Shaping a nanobody interface against a Microbulbifer aldehyde-activating protein

A phenylalanine ends the chain of the target, an aldehyde-activating protein from Microbulbifer, and all three binding loops of the starting nanobody (CDR1, CDR2 and CDR3) converge on it. Every structure and every effect on binding described here is predicted by computation, not measured.

The target sequence, possibly one domain of the protein: MKPFGSCHCGNIPLEVARLPTEVTSCNCSLCRRYAGLWAYYEPSEVNIHYQNPVKSFYIWGDRDIEHHRCHSCGCLTHHITTDKCPVKRIAVNARMAAPELLKNLKIRQVDGASF

The starting nanobody: EVQLVESGGGLVQPGGSLRLSCAASGFTFSPLDYIHWVRRAPGKGEELVARLRLSNGRTYYADSVKGRFTISADISKNTAYLQMNSLRVEDTAVYYCARKELIFGGGGTLSIVEHWGQGTLVTVSS

In silico complex, binder last:
Amino acid sequence: MKPFGSCHCGNIPLEVARLPTEVTSCNCSLCRRYAGLWAYYEPSEVNIHYQNPVKSFYIWGDRDIEHHRCHSCGCLTHHITTDKCPVKRIAVNARMAAPELLKNLKIRQVDGASF
Amino acid sequence: EVQLVESGGGLVQPGGSLRLSCAASGFTFSPLDYIHWVRRAPGKGEELVARLRLSNGRTYYADSVKGRFTISADISKNTAYLQMNSLRVEDTAVYYCARKELIFGGGGTLSIVEHWGQGTLVTVSS
Repeated sequence: MKPFGSCHCGNIPLEVARLPTEVTSCNCSLCRRYAGLWAYYEPSEVNIHYQNPVKSFYIWGDRDIEHHRCHSCGCLTHHITTDKCPVKRIAVNARMAAPELLKNLKIRQVDGASF
Repeated sequence: EVQLVESGGGLVQPGGSLRLSCAASGFTFSPLDYIHWVRRAPGKGEELVARLRLSNGRTYYADSVKGRFTISADISKNTAYLQMNSLRVEDTAVYYCARKELIFGGGGTLSIVEHWGQGTLVTVSS
């Protein structure tokens, strides 16, 4: 596992099996407010080790995705599919990564609002 | 090759019914698919008529068709349907079936892929 980033206060360090070269910016109602930059992984490819294990997330609509944030500093760190989703995925927010990683990422725009 | 082929359009009198079919070939519908029926009336833009999320069966209908139209799918026949009842002259349009799918790439990406049929004409006239 390779270090990817963390929330600002360090409570939620993120590790991934391989660093992304591309991330997704979605224009759907929630994503446009969050301004997240998403890299998608199989659950076994991500390690999320909470220093303080208090979880905080938002869930809406079909309730198939939990959007997780640090309860202390508020950073939106990752989102996780629920049992209501037909696939299992974890997405990490590339805004949690160091500036050096960020500047090398290609950002793909995805029209999630047209769903 | 991936294709969606609509059928079942035609001429019908006001108050009549039609069932449109959208047969998929070159791929199999999956839980990640969203099926759309979109219509274009003469001189008008596109109107989303109905949408079906295959993973959970959730539907959306335009207000203009609620209570009259029903979207469905038969996965075993790889076909989606639009049952249109109590048809009105203003339902006259070319009806298109579209499939949108989420694709997860190996480099951490998410893509949306769209496929559209060629359309089937529905004419409601006395």

Numbering is sequential along each chain and follows no antibody scheme. Residues belong to the binder unless marked as the target's. Initially, Tyr34, Arg51, Lys100, Leu102 and Ile112 surround target Phe115. CDR2 faces the target's acidic Asp62 and Asp64, while Phe104 in CDR3 rests against target Tyr40, Val87 and Arg89.

1. Changing arginine 51 to isoleucine and serine 111 to glutamine gives a predicted loss against the starting design. Arg51 lies against target Phe115 and hydrogen-bonds to its backbone, while Ser111 bonds to target Arg108. Isoleucine's side chain cannot donate a hydrogen bond, which may matter, but the candidate cannot be placed reliably enough to tell.

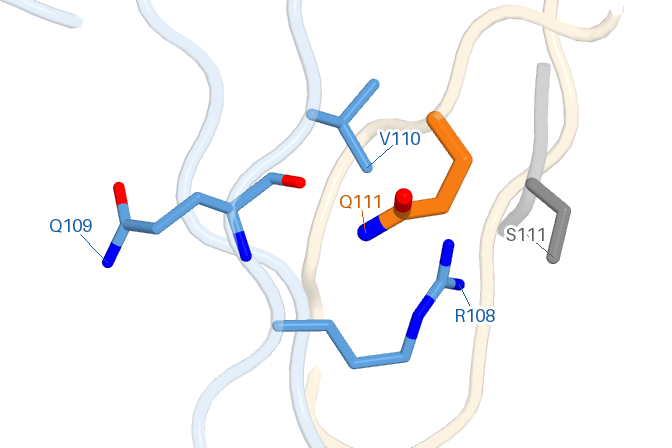
Serine 111 (gray) to glutamine (orange), overlaid on the earlier pose, with target Arg108, Gln109 and Val110 in blue. Only one of the repeated predictions is pictured each time, with dashes for its possible hydrogen bonds; only those that persist from model to model count as bonds in the text.

2. With arginine 53 to lysine and leucine 102 to phenylalanine, the nanobody is predicted to bind more tightly, and this candidate becomes the current lead. Lys53 keeps the salt bridges to target Asp62 and Asp64, and Phe102 inherits the contact with target Phe115. An aromatic partner may suit that ring better, although neither replacement is tested alone.

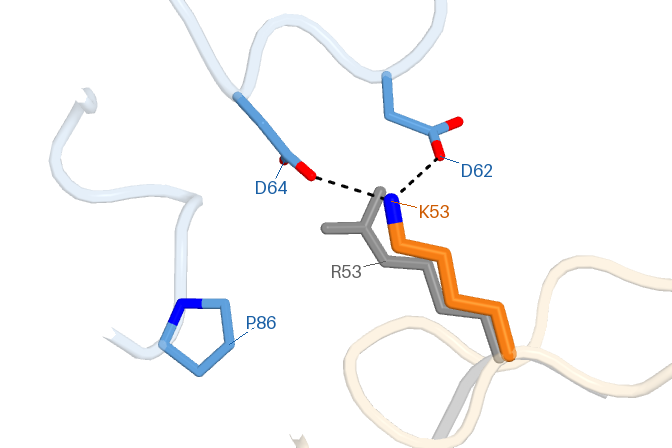
Arginine 53 to lysine, beside target Asp62, Asp64 and Pro86.

3. Glycine 106 to proline, glycine 107 to serine and glycine 108 to aspartate together send computed binding down. Asp108 gains a salt bridge to target Arg18 and contact with target Tyr41, but loses the backbone hydrogen bond to target Tyr40 and approaches target Glu45. The lost bond and the repulsion between like charges plausibly outweigh the gains.

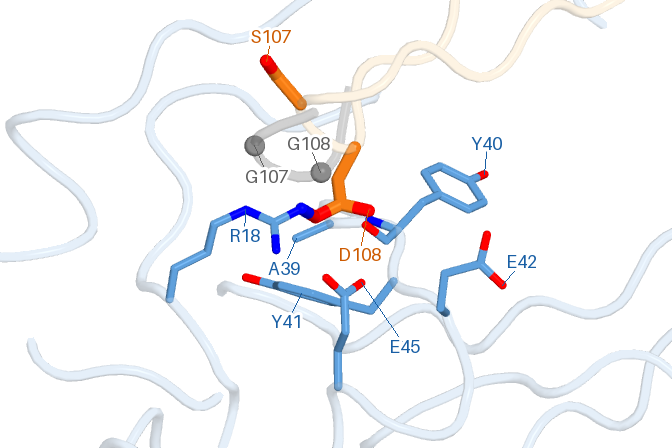
Glycine 108 to aspartate and glycine 107 to serine, near target Arg18, Tyr40, Tyr41 and Glu45.

4. A candidate carrying serine 30 to threonine, glycine 108 to asparagine and isoleucine 112 to glutamate comes out behind in the prediction. Position 30 has no lasting contact either way. Asn108 loses the bond to target Tyr40, and Glu112 gives up isoleucine's packing on target Val110 and Phe115. Arg51 also loses its hydrogen bond to target Phe115, so the cost may be spread over several sites.

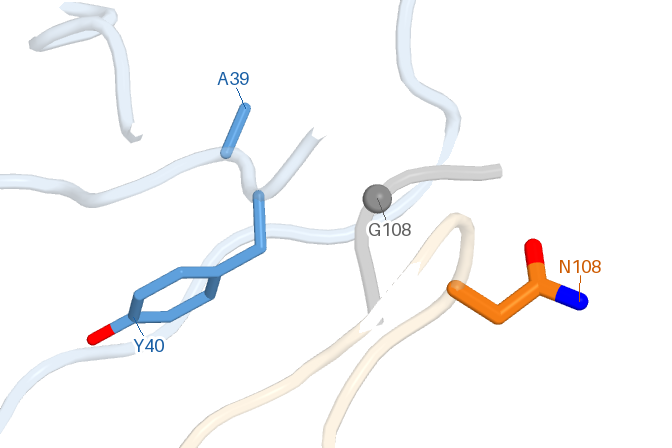
Glycine 108 to asparagine, with target Ala39 and Tyr40.

5. Arginine 58 to asparagine with glycine 108 to glutamine brings a large predicted loss. In the current lead, Arg58 forms a salt bridge with target Asp62 and Gly108 bonds to target Tyr40. Removing the positive charge is a possible cause, though no dependable structure of the complex emerges.

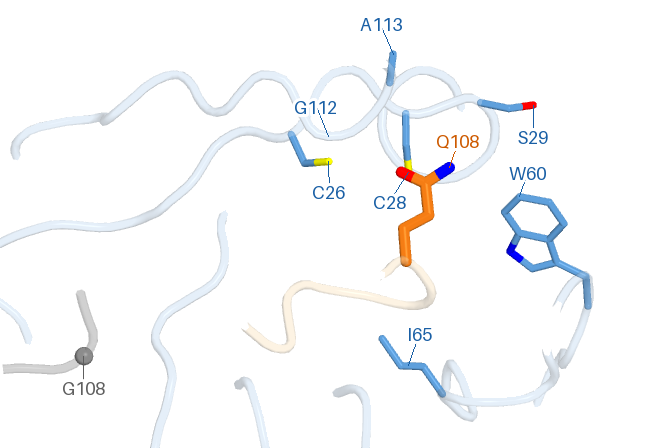
Glycine 108 to glutamine, overlaid on the earlier pose, with target Cys26, Cys28, Trp60 and Ile65.

6. After tyrosine 34 to glutamine and arginine 58 to glutamine, computed binding falls sharply. The new contacts are uncertain, but the replacements remove a ring from beside target Phe115 and a charge from beside target Asp62. Both candidates lacking Arg58 fare badly, which suggests, without proving, that its salt bridge matters.

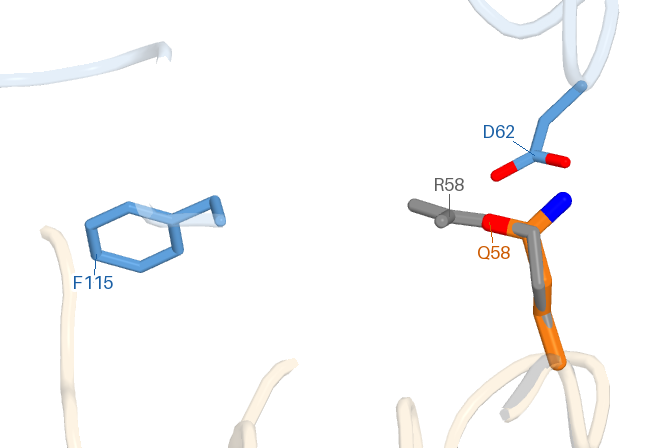
Arginine 58 to glutamine, superimposed on the earlier pose, with target Asp62 and Phe115.

7. Asparagine 56 to serine, glycine 105 to leucine and glutamate 114 to asparagine are together predicted to impair binding severely. Of the original residues, only Asn56 holds a steady contact, a hydrogen bond to target Asp62. The candidate has no trustworthy placement, and the contacts do not explain so large a loss.

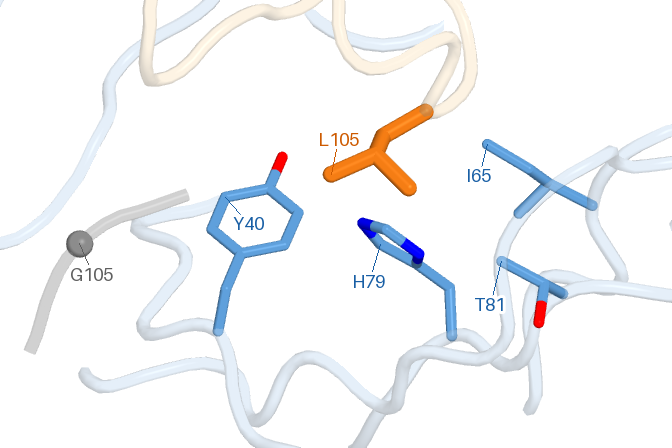
Glycine 105 to leucine, overlaid on the earlier pose, near target Tyr40, Ile65, His79 and Thr81.

8. With proline 31 to isoleucine, arginine 51 to tyrosine and glycine 107 to glutamate, the nanobody is predicted to bind far more weakly. Previously, Pro31 meets target Pro86, Arg51 bonds to the backbone of target Ser114 and Phe115, and Gly107 grazes target Glu22. Lost hydrogen bonds or repulsion between acids could be responsible, but the new geometry is unresolved.

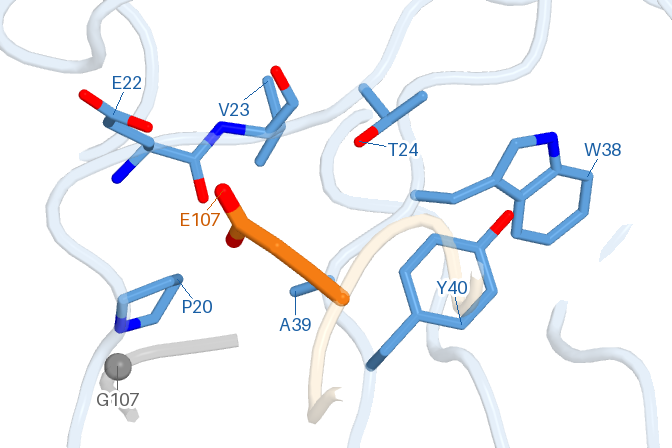
Glycine 107 to glutamate, set on the earlier pose, near target Pro20, Glu22, Trp38 and Tyr40.

9. Proline 31 to arginine, tyrosine 34 to lysine and phenylalanine 104 to tyrosine leave computed binding about level, and the current lead stays. Arg31 loosens the contact with target Pro86, whereas Lys34 still lies against target Phe115 and adds a hydrogen bond to its backbone. Tyr104 keeps phenylalanine's partners. Small gains and losses may cancel.

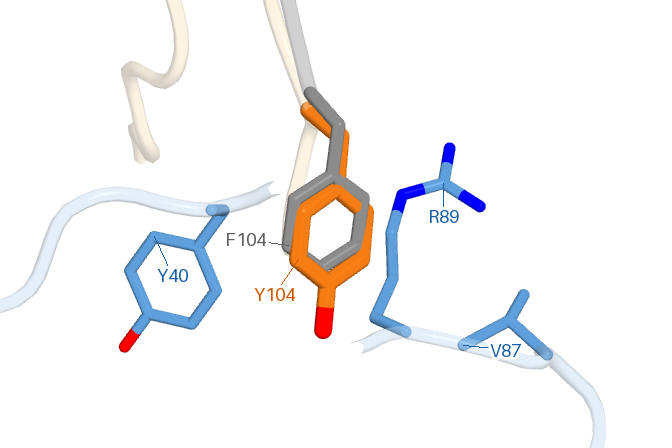
Phenylalanine 104 to tyrosine, among target Tyr40, Val87 and Arg89.

10. Lysine 53 to valine and serine 55 to valine put the candidate far behind in the prediction. Lys53 pairs with target Asp62 and Asp64, and Ser55 touches target Pro86. No reliable complex is obtained, but a short, uncharged valine cannot form those salt bridges, which is a likely contributor.

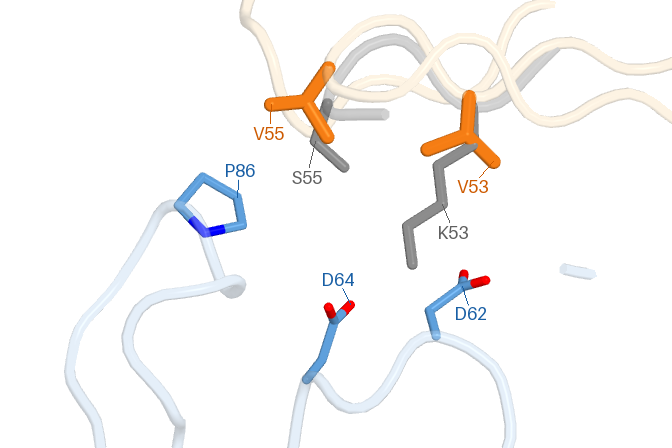
Lysine 53 and serine 55 to valine, overlaid on the earlier pose, with target Asp62, Asp64 and Pro86.

11. Glycine 106 to glutamate with leucine 110 to valine makes no clear predicted difference, and neither is kept. Position 106 loses only a glancing contact with target Arg18. The binder's Val110 still rests on target Tyr40 and adds a backbone hydrogen bond to target Arg108, so a smaller hydrophobic residue appears adequate.

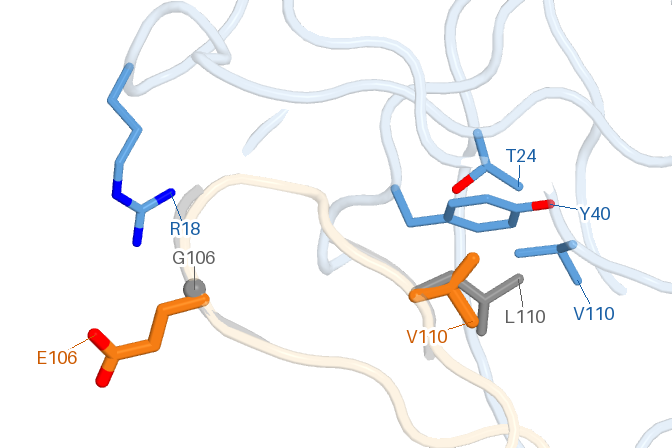
Leucine 110 to valine and glycine 106 to glutamate, with target Arg18, Thr24 and Tyr40.

12. Phenylalanine 102 to leucine, phenylalanine 104 to tyrosine and glycine 106 to tyrosine produce a predicted loss. The contacts explain little: positions 102 and 104 keep their partners, and Tyr106 finds no steady one. Since Tyr104 appears tolerated in candidate 9, suspicion falls on removing the ring beside target Phe115, although Tyr106 cannot be excluded.

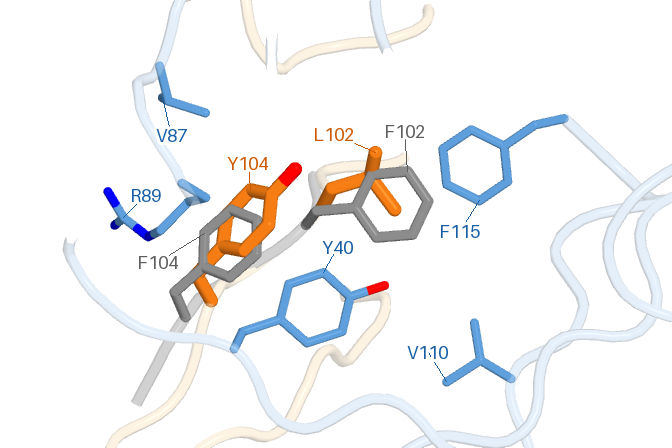
Phenylalanine 104 to tyrosine and phenylalanine 102 to leucine, with target Tyr40, Val87, Arg89 and Phe115.

13. On changing proline 31 to glycine, phenylalanine 104 to tryptophan and serine 111 to asparagine, computed binding goes down steeply. In the current lead, Ser111 only brushes target Arg108, while Pro31 and Phe104 make packing contacts. Glycine may leave target Pro86 uncovered, and tryptophan may be too bulky beside target Tyr40, but the modelled complex is too uncertain to decide.

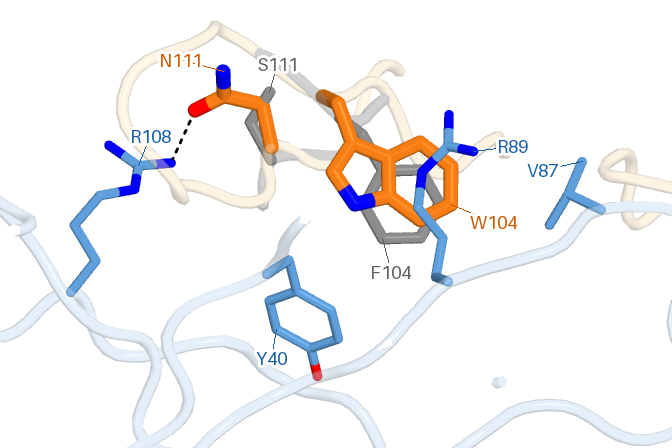
Phenylalanine 104 to tryptophan and serine 111 to asparagine, with target Tyr40, Val87, Arg89 and Arg108.

14. Asparagine 56 to serine, glutamate 101 to alanine and glycine 108 to asparagine are together predicted to improve binding, and all pass into the current lead. Ser56 keeps the hydrogen bond to target Asp62 and now packs against it, while Ala101 just reaches target Phe115. Asn108 retains the backbone pairing with target Tyr40, adds a hydrogen bond to that backbone, and meets target Pro20, Ala39 and Tyr41. Asn108 and Ser56 also occur in candidates 4 and 7 respectively, so their value may depend on the accompanying replacements.

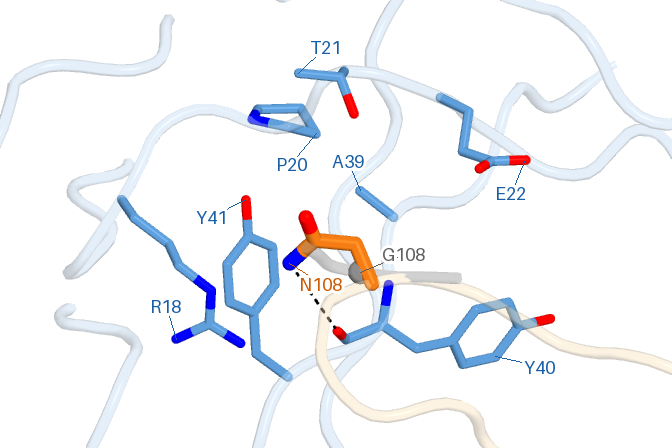
Glycine 108 to asparagine, near target Pro20, Ala39, Tyr40 and Tyr41.

15. Tyrosine 34 to phenylalanine and phenylalanine 104 to glycine yield a large predicted loss. The former removes only a hydroxyl from a residue touching target Phe115, while the latter removes the entire side chain lying against target Tyr40, Val87 and Arg89. That vacancy seems the likelier cause, though no reliable structure confirms it.

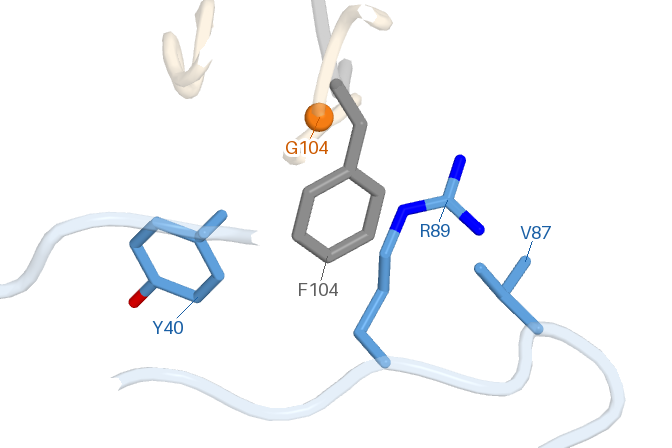
Phenylalanine 104 to glycine, with target Tyr40, Val87 and Arg89.

16. A candidate combining proline 31 to leucine, isoleucine 103 to valine and isoleucine 112 to glutamate comes out ahead in the prediction and becomes the current lead. Leu31 stays on target Pro86, and position 103 remains without a steady partner. Glu112 leaves target Val110 but, unlike in candidate 4, stays against target Phe115 and hydrogen-bonds to the backbone of target Asp111. Elsewhere, Phe102 gains contact with target Gly112, while Asn108 releases target Pro20 and Ala39. The new hydrogen bond may help, but its share is not isolated.

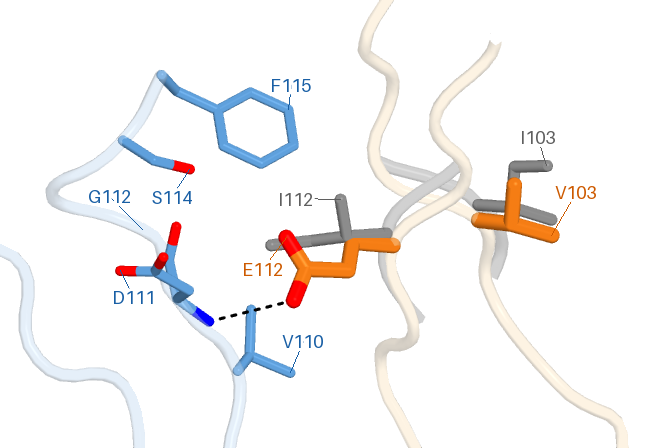
Isoleucine 112 to glutamate and isoleucine 103 to valine, near target Val110, Asp111 and Phe115.

Candidate 16, which also carries the replacements of candidates 2 and 14, is the best design overall. It is predicted to bind far more tightly than the start, with moderate confidence in the modelled interface.

Its sequence: EVQLVESGGGLVQPGGSLRLSCAASGFTFSLLDYIHWVRRAPGKGEELVARLKLSSGRTYYADSVKGRFTISADISKNTAYLQMNSLRVEDTAVYYCARKAFVFGGGNTLSEVEHWGQGTLVTVSS

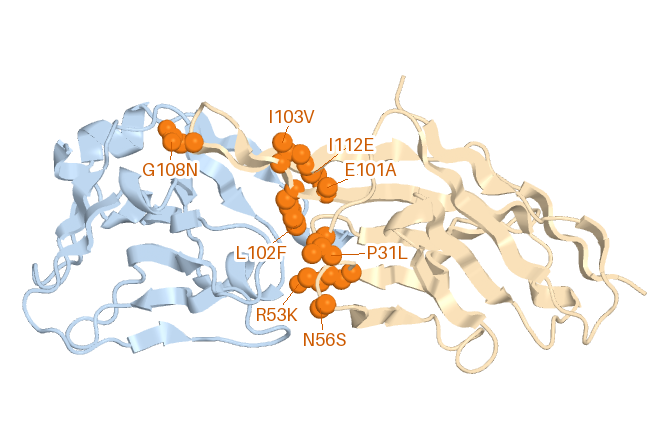
The whole final complex, with the target pale blue, the binder pale orange and side chains that differ from the start as orange spheres.

The predictions favor a binder that encloses target Phe115, with an aromatic ring at 102, tyrosine or possibly lysine at 34, and Arg51 and Lys100 donating hydrogen bonds to the end of the target chain. Target Asp62 and Asp64 call for positive side chains at 53 and 58 and a small hydrogen-bonding residue at 56. Around target Tyr40, the preference is for phenylalanine or tyrosine at 104, an aliphatic residue at 110, and glycine or asparagine at 108, provided the backbone pairing survives. Proline or leucine at 31 covers target Pro86, and glutamate can serve at 112 where it reaches the target backbone. Since every candidate combines replacements, the cautions are inferences: the predictions argue against removing the charges at 51, 53 and 58, placing glycine or tryptophan at 104, and bringing an acid at 108 close to target Glu45.